Side-chain replacements in a minibinder against a VRR-NUC domain protein

The starting design is a helical minibinder of 72 residues, set against a VRR-NUC domain-containing protein from Betaproteobacteria. Nothing here has been assayed: both the structures and the effects on binding are model predictions.

Target: MQGANAMTEKSFSGAPDLFGMEAPTKRTNSKPEAAALCEVLKALKAHPAVVWCERMNSGAARVGGRFVRFGFVGCPDVLGMLRDGRLLGVEVKAPKGKLRPEQAVFLERVRAGGGVAFVARDCRDVMQALGPL

Starting binder: MSEEEEELRRALIAAKIIASKDKEERKRYIKEFFEEAVEKDGEVTEETILKFNEQLRRAYRLYLRFLRAKKQ

Here is the predicted structure of the unmutated complex.
Amino acid sequence: MQGANAMTEKSFSGAPDLFGMEAPTKRTNSKPEAAALCEVLKALKAHPAVVWCERMNSGAARVGGRFVRFGFVGCPDVLGMLRDGRLLGVEVKAPKGKLRPEQAVFLERVRAGGGVAFVARDCRDVMQALGPL
Amino acid sequence: MSEEEEELRRALIAAKIIASKDKEERKRYIKEFFEEAVEKDGEVTEETILKFNEQLRRAYRLYLRFLRAKKQ
Repeated sequence: MQGANAMTEKSFSGAPDLFGMEAPTKRTNSKPEAAALCEVLKALKAHPAVVWCERMNSGAARVGGRFVRFGFVGCPDVLGMLRDGRLLGVEVKAPKGKLRPEQAVFLERVRAGGGVAFVARDCRDVMQALGPL
Repeated sequence: MSEEEEELRRALIAAKIIASKDKEERKRYIKEFFEEAVEKDGEVTEETILKFNEQLRRAYRLYLRFLRAKKQ
């Protein structure tokens, strides 16, 4: 049974928040992805539903003049485990960042395999997916 | 051969993930699980995730029972 993510009034797959982003010349990366990751990780590690979570690898490396990824295609920024044992997968994006197809596929496979997966741009998204702190 | 051996190996990796106290060690075991699946199947499939969840839940329940017995 899935669908809470698909049915939530707020989590429309992390669509860009155009409200307030219309400020003239305001930088689209005023909260870069690294800062969003830090905020999301703090929220996940503090959340009572999360037993553990780990930032997965930033591990693309250049080998022989091309990028070589460590790990697997579409690996989310964070993998973890919930108190009921379900796998947790979280992709972190800056406010206007887009989910790449391979990332979307991995998150869907997590859901189809019985886990919980979502995109988070800040701690609010964590609470919407997992409930309040 | 192999299916039973594969399941045992996955169960051991899950147990290491649960028992790890060092986050770098835990990350390595998580990656080991998924990289092995990619090497075998070319990708992480729904079945990979299902088996991972099953093994994590089993390992976690055993760990919780161990903790409860230790306190009692």

The binder's first two helices lie over target W52, with the second reaching E54, M56 and F72. A loop meets target F106 and R109, and the third helix runs from that target helix across L87 to M81. Each mutant is made from, and compared with, the best design so far, called the incumbent. Replacements always refer to the binder.

1. I18L, R26V and R57Y. I18 touches target M81, while R26 lies on target W52 and forms a salt bridge with E54. R57 hydrogen-bonds to the target's D84 backbone and rests on G85, near the like-charged R86. The mutant ranks far worse and has no reliable pose. Valine cannot keep the salt bridge, which may contribute.

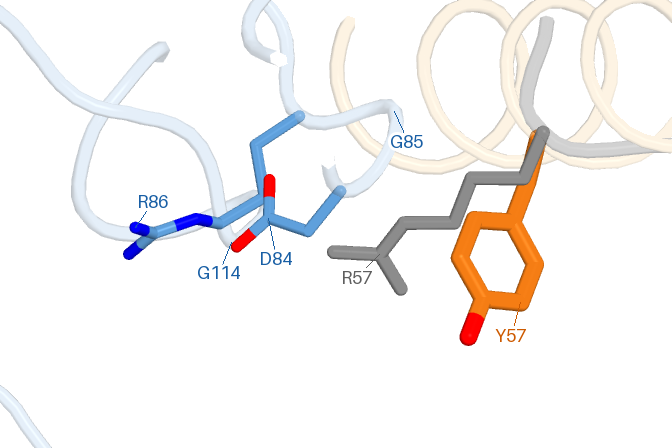
R57Y overlaid on the earlier pose near target D84, G85 and R86, with the old side chain gray, the new one orange and target residues blue. In every panel, a dashed line is a polar contact in that particular model; the text goes by what most predictions agree on, which may be fewer bonds.

2. F52A and R57L. In the third helix, F52 contacts target L87 and R57 reaches D84 and G85. Computed binding drops sharply. The model cannot place this binder with confidence, so there are no new contacts to explain why.

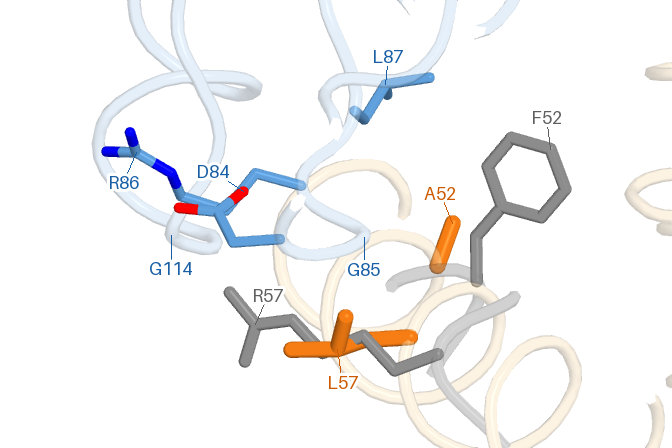
F52A and R57L on the earlier pose, beside target D84 through L87.

3. K27V and I30S. K27 lies along target E54 and hydrogen-bonds to the R55 backbone, and I30 touches target W52 and M56. This is expected to be a weaker binder. The pose shifts, V27 finds no lasting partner, and S30 keeps only W52. The shorter side chains probably loosen the second helix's hold.

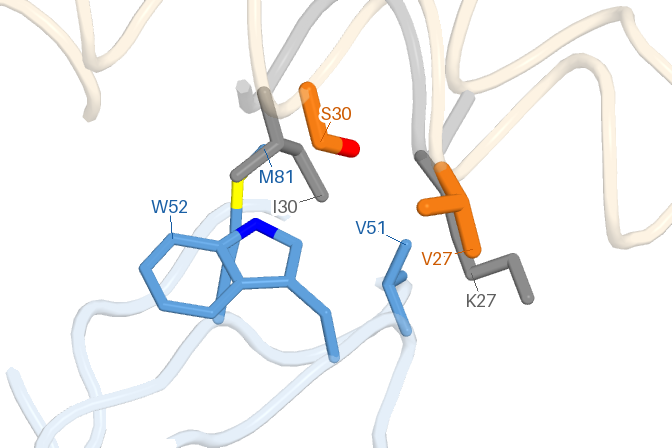
I30S and K27V with target V51, W52 and M81, the old binder overlaid on the new pose.

4. I17L, F34M and R57Y. I17 rests on target W52, F34 on F72 and L79, and R57 against the D84–G85 loop. The set is predicted to be very damaging, with no dependable pose. R57Y is shared with mutant 1, making it a suspect, though it is never tested alone.

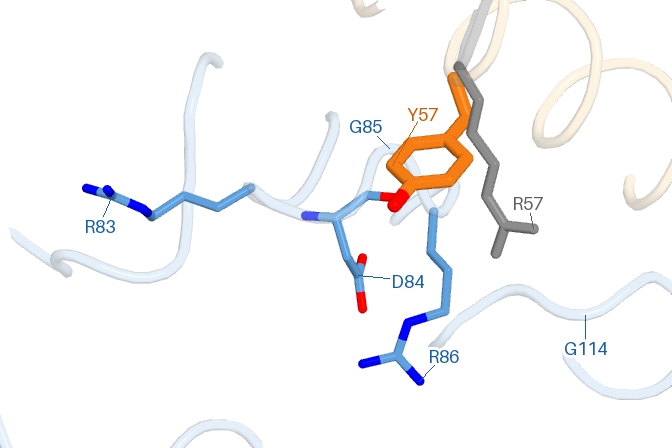
R57Y on the earlier pose, next to target R83 through R86.

5. K23Q, R26Y and L56D. K23 only grazes target E54, R26 pairs with that glutamate, and L56 touches target M81. Computed binding goes far down, and the placement becomes uncertain. Losing the salt bridge and putting a carboxylate against methionine are both plausible costs.

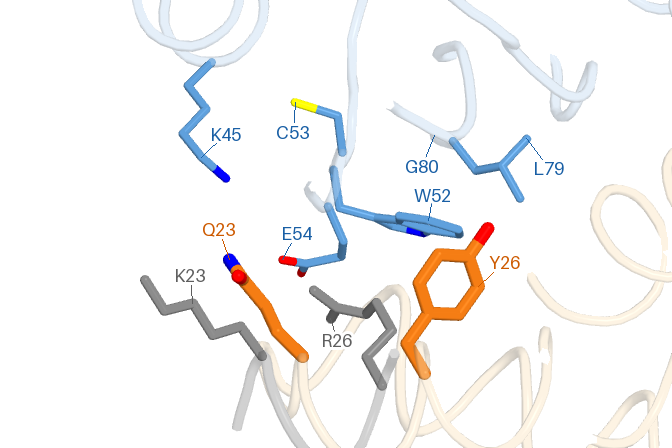
R26Y and K23Q on the earlier pose, around target W52, E54 and L79.

6. K31Q, F34N and I49M. K31 contacts target M56, F34 covers F72 and L79, and I49 sits among L87, V110 and G113. The mutant ranks much worse, without a trustworthy pose. Polar asparagine may suit its hydrophobic neighbors poorly, and flexible methionine may fit less snugly than isoleucine.

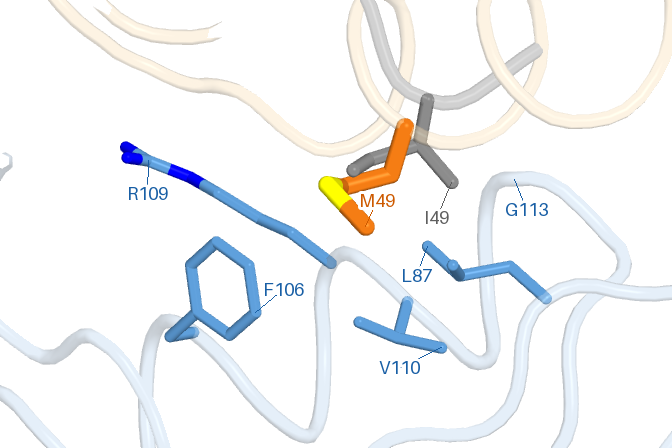
I49M on the earlier pose, among target L87, F106, V110 and G113.

7. E43Q, N53E and Y60E. E43 forms a salt bridge with target R109, N53 hydrogen-bonds to the L87 and G113 backbone, and Y60 lies across V51, M81 and R83. The combination is computed to be strongly unfavorable. Q43 still hydrogen-bonds to target R109, and E53 contacts R86 and bonds to the L87 and G115 backbone. E60 retains only target M81, and binder R57 loses its bond to D84. The lost ring coverage and charge pair probably outweigh the new contacts.

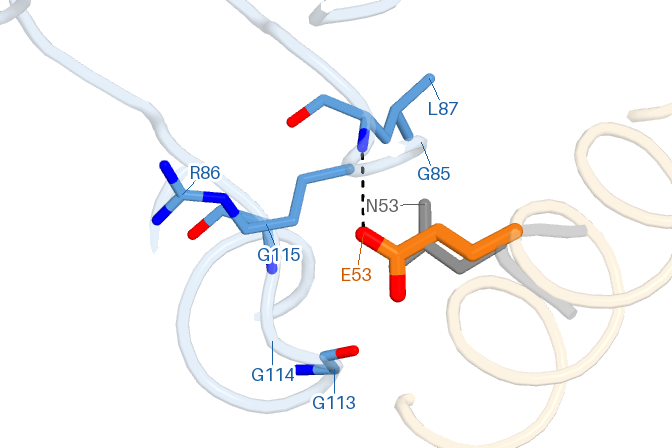
N53E with target R86, L87, G113 and G115.

8. I18V, E39K and F52S. I18 touches target M81 and F52 touches L87, while E39 has no consistent target partner. A much weaker binder is expected. No convincing pose emerges, leaving the cause unclear.

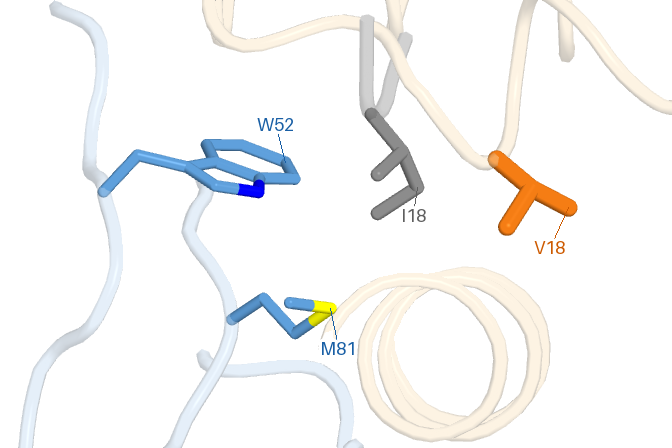
I18V on the earlier pose, beside target W52 and M81.

9. V44G, E46Q and Y60A. V44, in the loop, rests on target F72 and F106, and its backbone hydrogen-bonds to R109. E46 contacts target R109 and A112, and Y60 spans V51, M81 and R83. Computed binding falls steeply and the pose is unresolved. Glycine and alanine remove packing surface at both ends of the third helix, a likely reason.

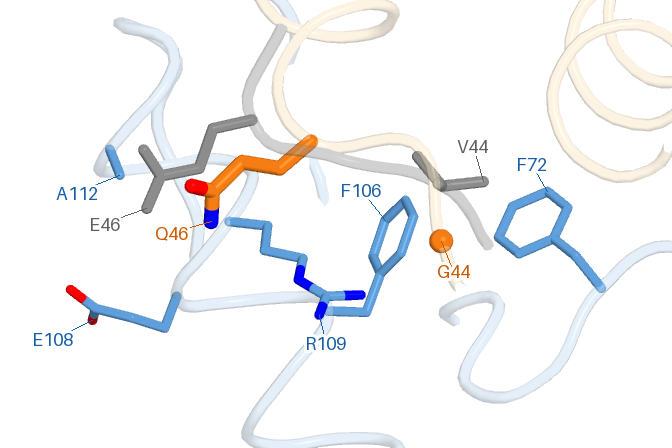
E46Q and V44G on the earlier pose, near target F72, F106, R109 and A112.

10. F34N and E43Q. These replace the ring on target F72 and L79 and the charged partner of target R109. The pair is predicted to be highly damaging, and the model settles on no pose. As in mutant 6, an amide on a hydrophobic patch may be costly, although the neutralized glutamate could matter too.

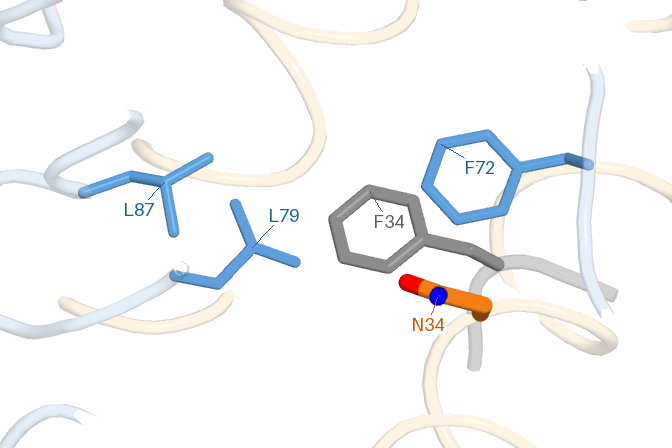
F34N on the earlier pose, facing target F72, L79 and L87.

11. I17T and F34L. I17 contacts target W52, and F34 contacts F72 and L79. The replacements are predicted to be tolerated, ranking about level, so the incumbent stays. T17 barely reaches target W52, and L34 keeps F72. Binder I30 trades target M56 for L79, apparently covering what the ring vacated. Position 34 evidently need not be aromatic.

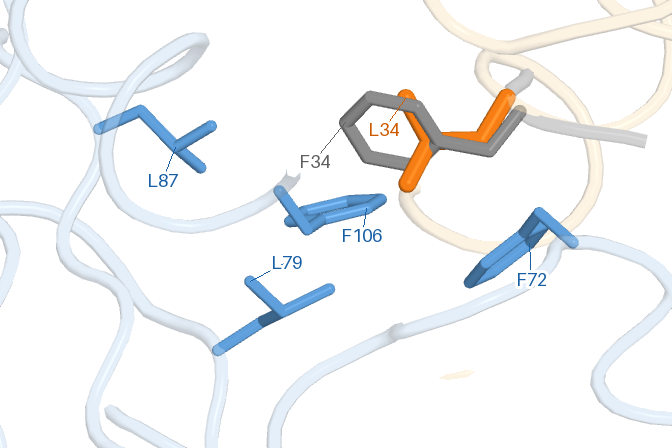
F34L with target F72, L79, L87 and F106.

12. I30Y and I49Y. I30 lies on target W52 and M56, and I49 on L87, V110 and G113. This mutant ranks far below the incumbent and cannot be placed reliably. Tyrosine may be too bulky for one or both sites.

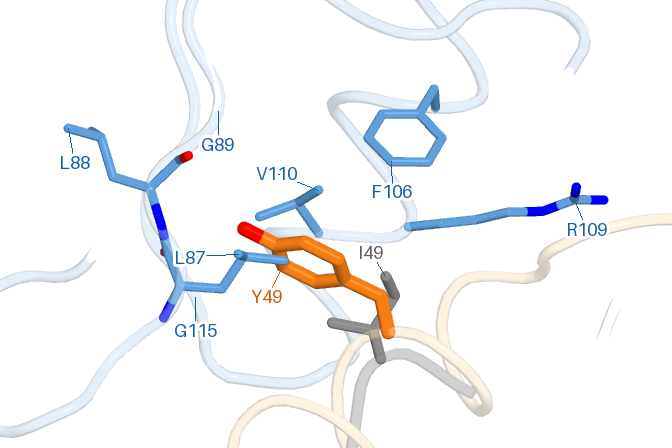
I49Y on the earlier pose, among target L87, F106, R109 and V110.

13. I17F, R26M and E35T. I17 and R26 both touch target W52, R26 also pairs with E54, and E35 rests on G71. Computed binding goes down heavily. F17 has no stable contact, M26 keeps target W52 but loses E54, and T35 just brushes F70. Binder I30 and K31 leave target M56, and K27 loses its bond to R55. The third helix gains contacts, but they apparently cannot offset a loosened second helix.

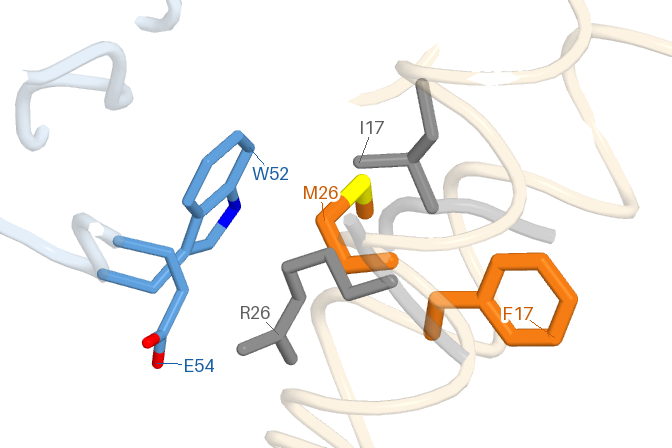
R26M and I17F beside target W52 and E54.

14. I30V and I49Q. I30 contacts target W52 and M56, while I49 fills the space by L87, V110 and G113. The result is computed to be very unfavorable, with no credible pose. Valine shortens one hydrophobic contact and glutamine makes the other polar, and either could be responsible.

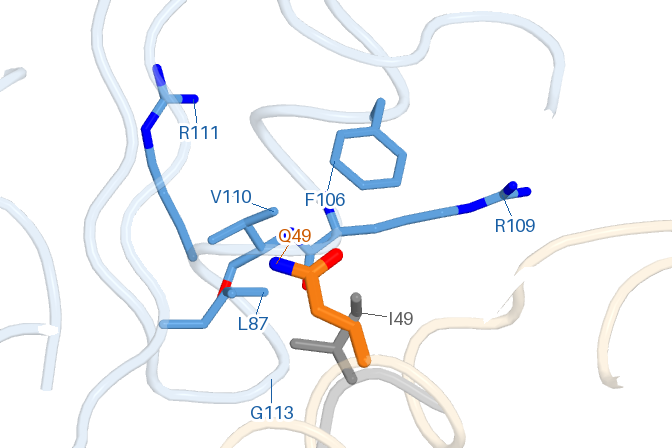
I49Q on the earlier pose, near target L87, F106, V110 and G113.

15. L50R, L56F and R57A. L50 skims target G113, and L56 touches M81. R57 bonds to the target's D84 backbone but sits close to R86. The mutant ranks better and becomes the incumbent, carrying all three replacements forward. R50 rests on target G113, F56 covers M81 and G85, and A57 only grazes D84 and G85. Binder I30, F34 and I49 pick up target E54, L87 and F106, respectively. Broader packing and relief of the arginine repulsion may both help. Tyrosine and leucine at 57 also removed that charge in poorly ranked mutants, so small size or the accompanying replacements may matter.

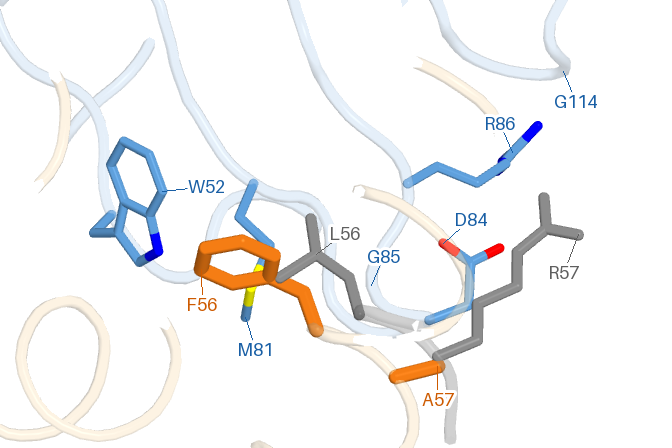
L56F and R57A with target W52, M81, D84, G85 and R86.

16. K31Q and F52T. In the new incumbent, K31 touches target M56 and F70, and F52 touches target W52 and L87. The pair is predicted to be advantageous, and both replacements are kept. Q31 retains only target F70, T52 retains only L87, and binder I49 leaves L87. These contact losses do not explain the gain. K31Q also appeared in mutant 6, which shifts suspicion there toward F34N and I49M, though the background differs.

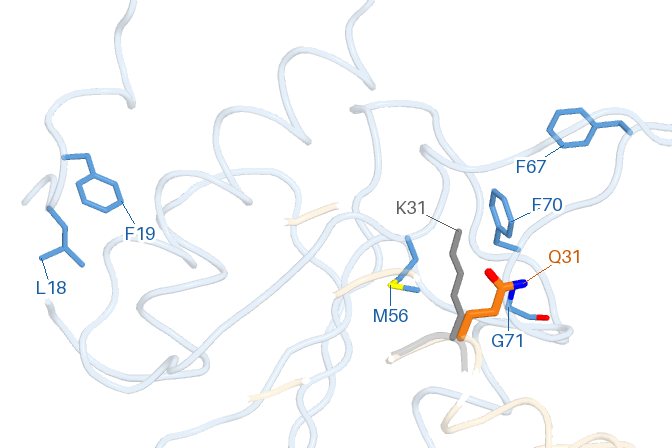
K31Q near target M56, F67, F70 and G71.

The best design overall is mutant 16, carrying K31Q, L50R, F52T, L56F and R57A. It ranks far better than the start, and its interface is predicted with confidence.

Final binder: MSEEEEELRRALIAAKIIASKDKEERKRYIQEFFEEAVEKDGEVTEETIRKTNEQFARAYRLYLRFLRAKKQ

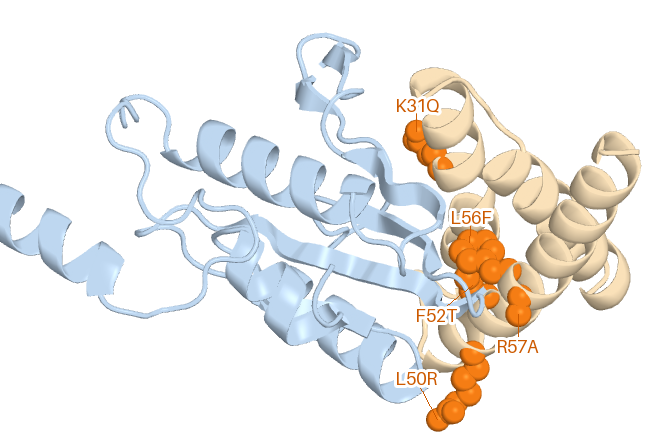
The final complex, with the target pale blue, the binder pale orange and side chains that differ from the start as orange spheres.

The predictions favor broad hydrophobic coverage of this target, though replacements always came in groups and individual roles are inferred. Binder I30 packs on target W52 and M56, V44 on F72 and F106, and I49 on F106, V110 and G113. Position 34 suits phenylalanine or leucine against target F72. The rings of F56 and Y60, together with I18, cover target M81.

Among polar contacts, the predictions favor keeping binder R26 paired with target E54, E43 paired with target R109, and N53 bonded to the target's L87 and G113 backbone. The best design also has alanine at 57 near target R86, threonine at 52 against L87, and arginine at 50 on G113. There appears to be some latitude at 17, which accepts threonine, and at 31.

The computed results argue against asparagine at 34, acidic residues at 56 or 60, tyrosine or leucine at 57, and stripping the side chains from 44 and 60. Every mutant that replaced I18, R26, I30, E43 or I49 ranked worse, so the predictions favor leaving those in place.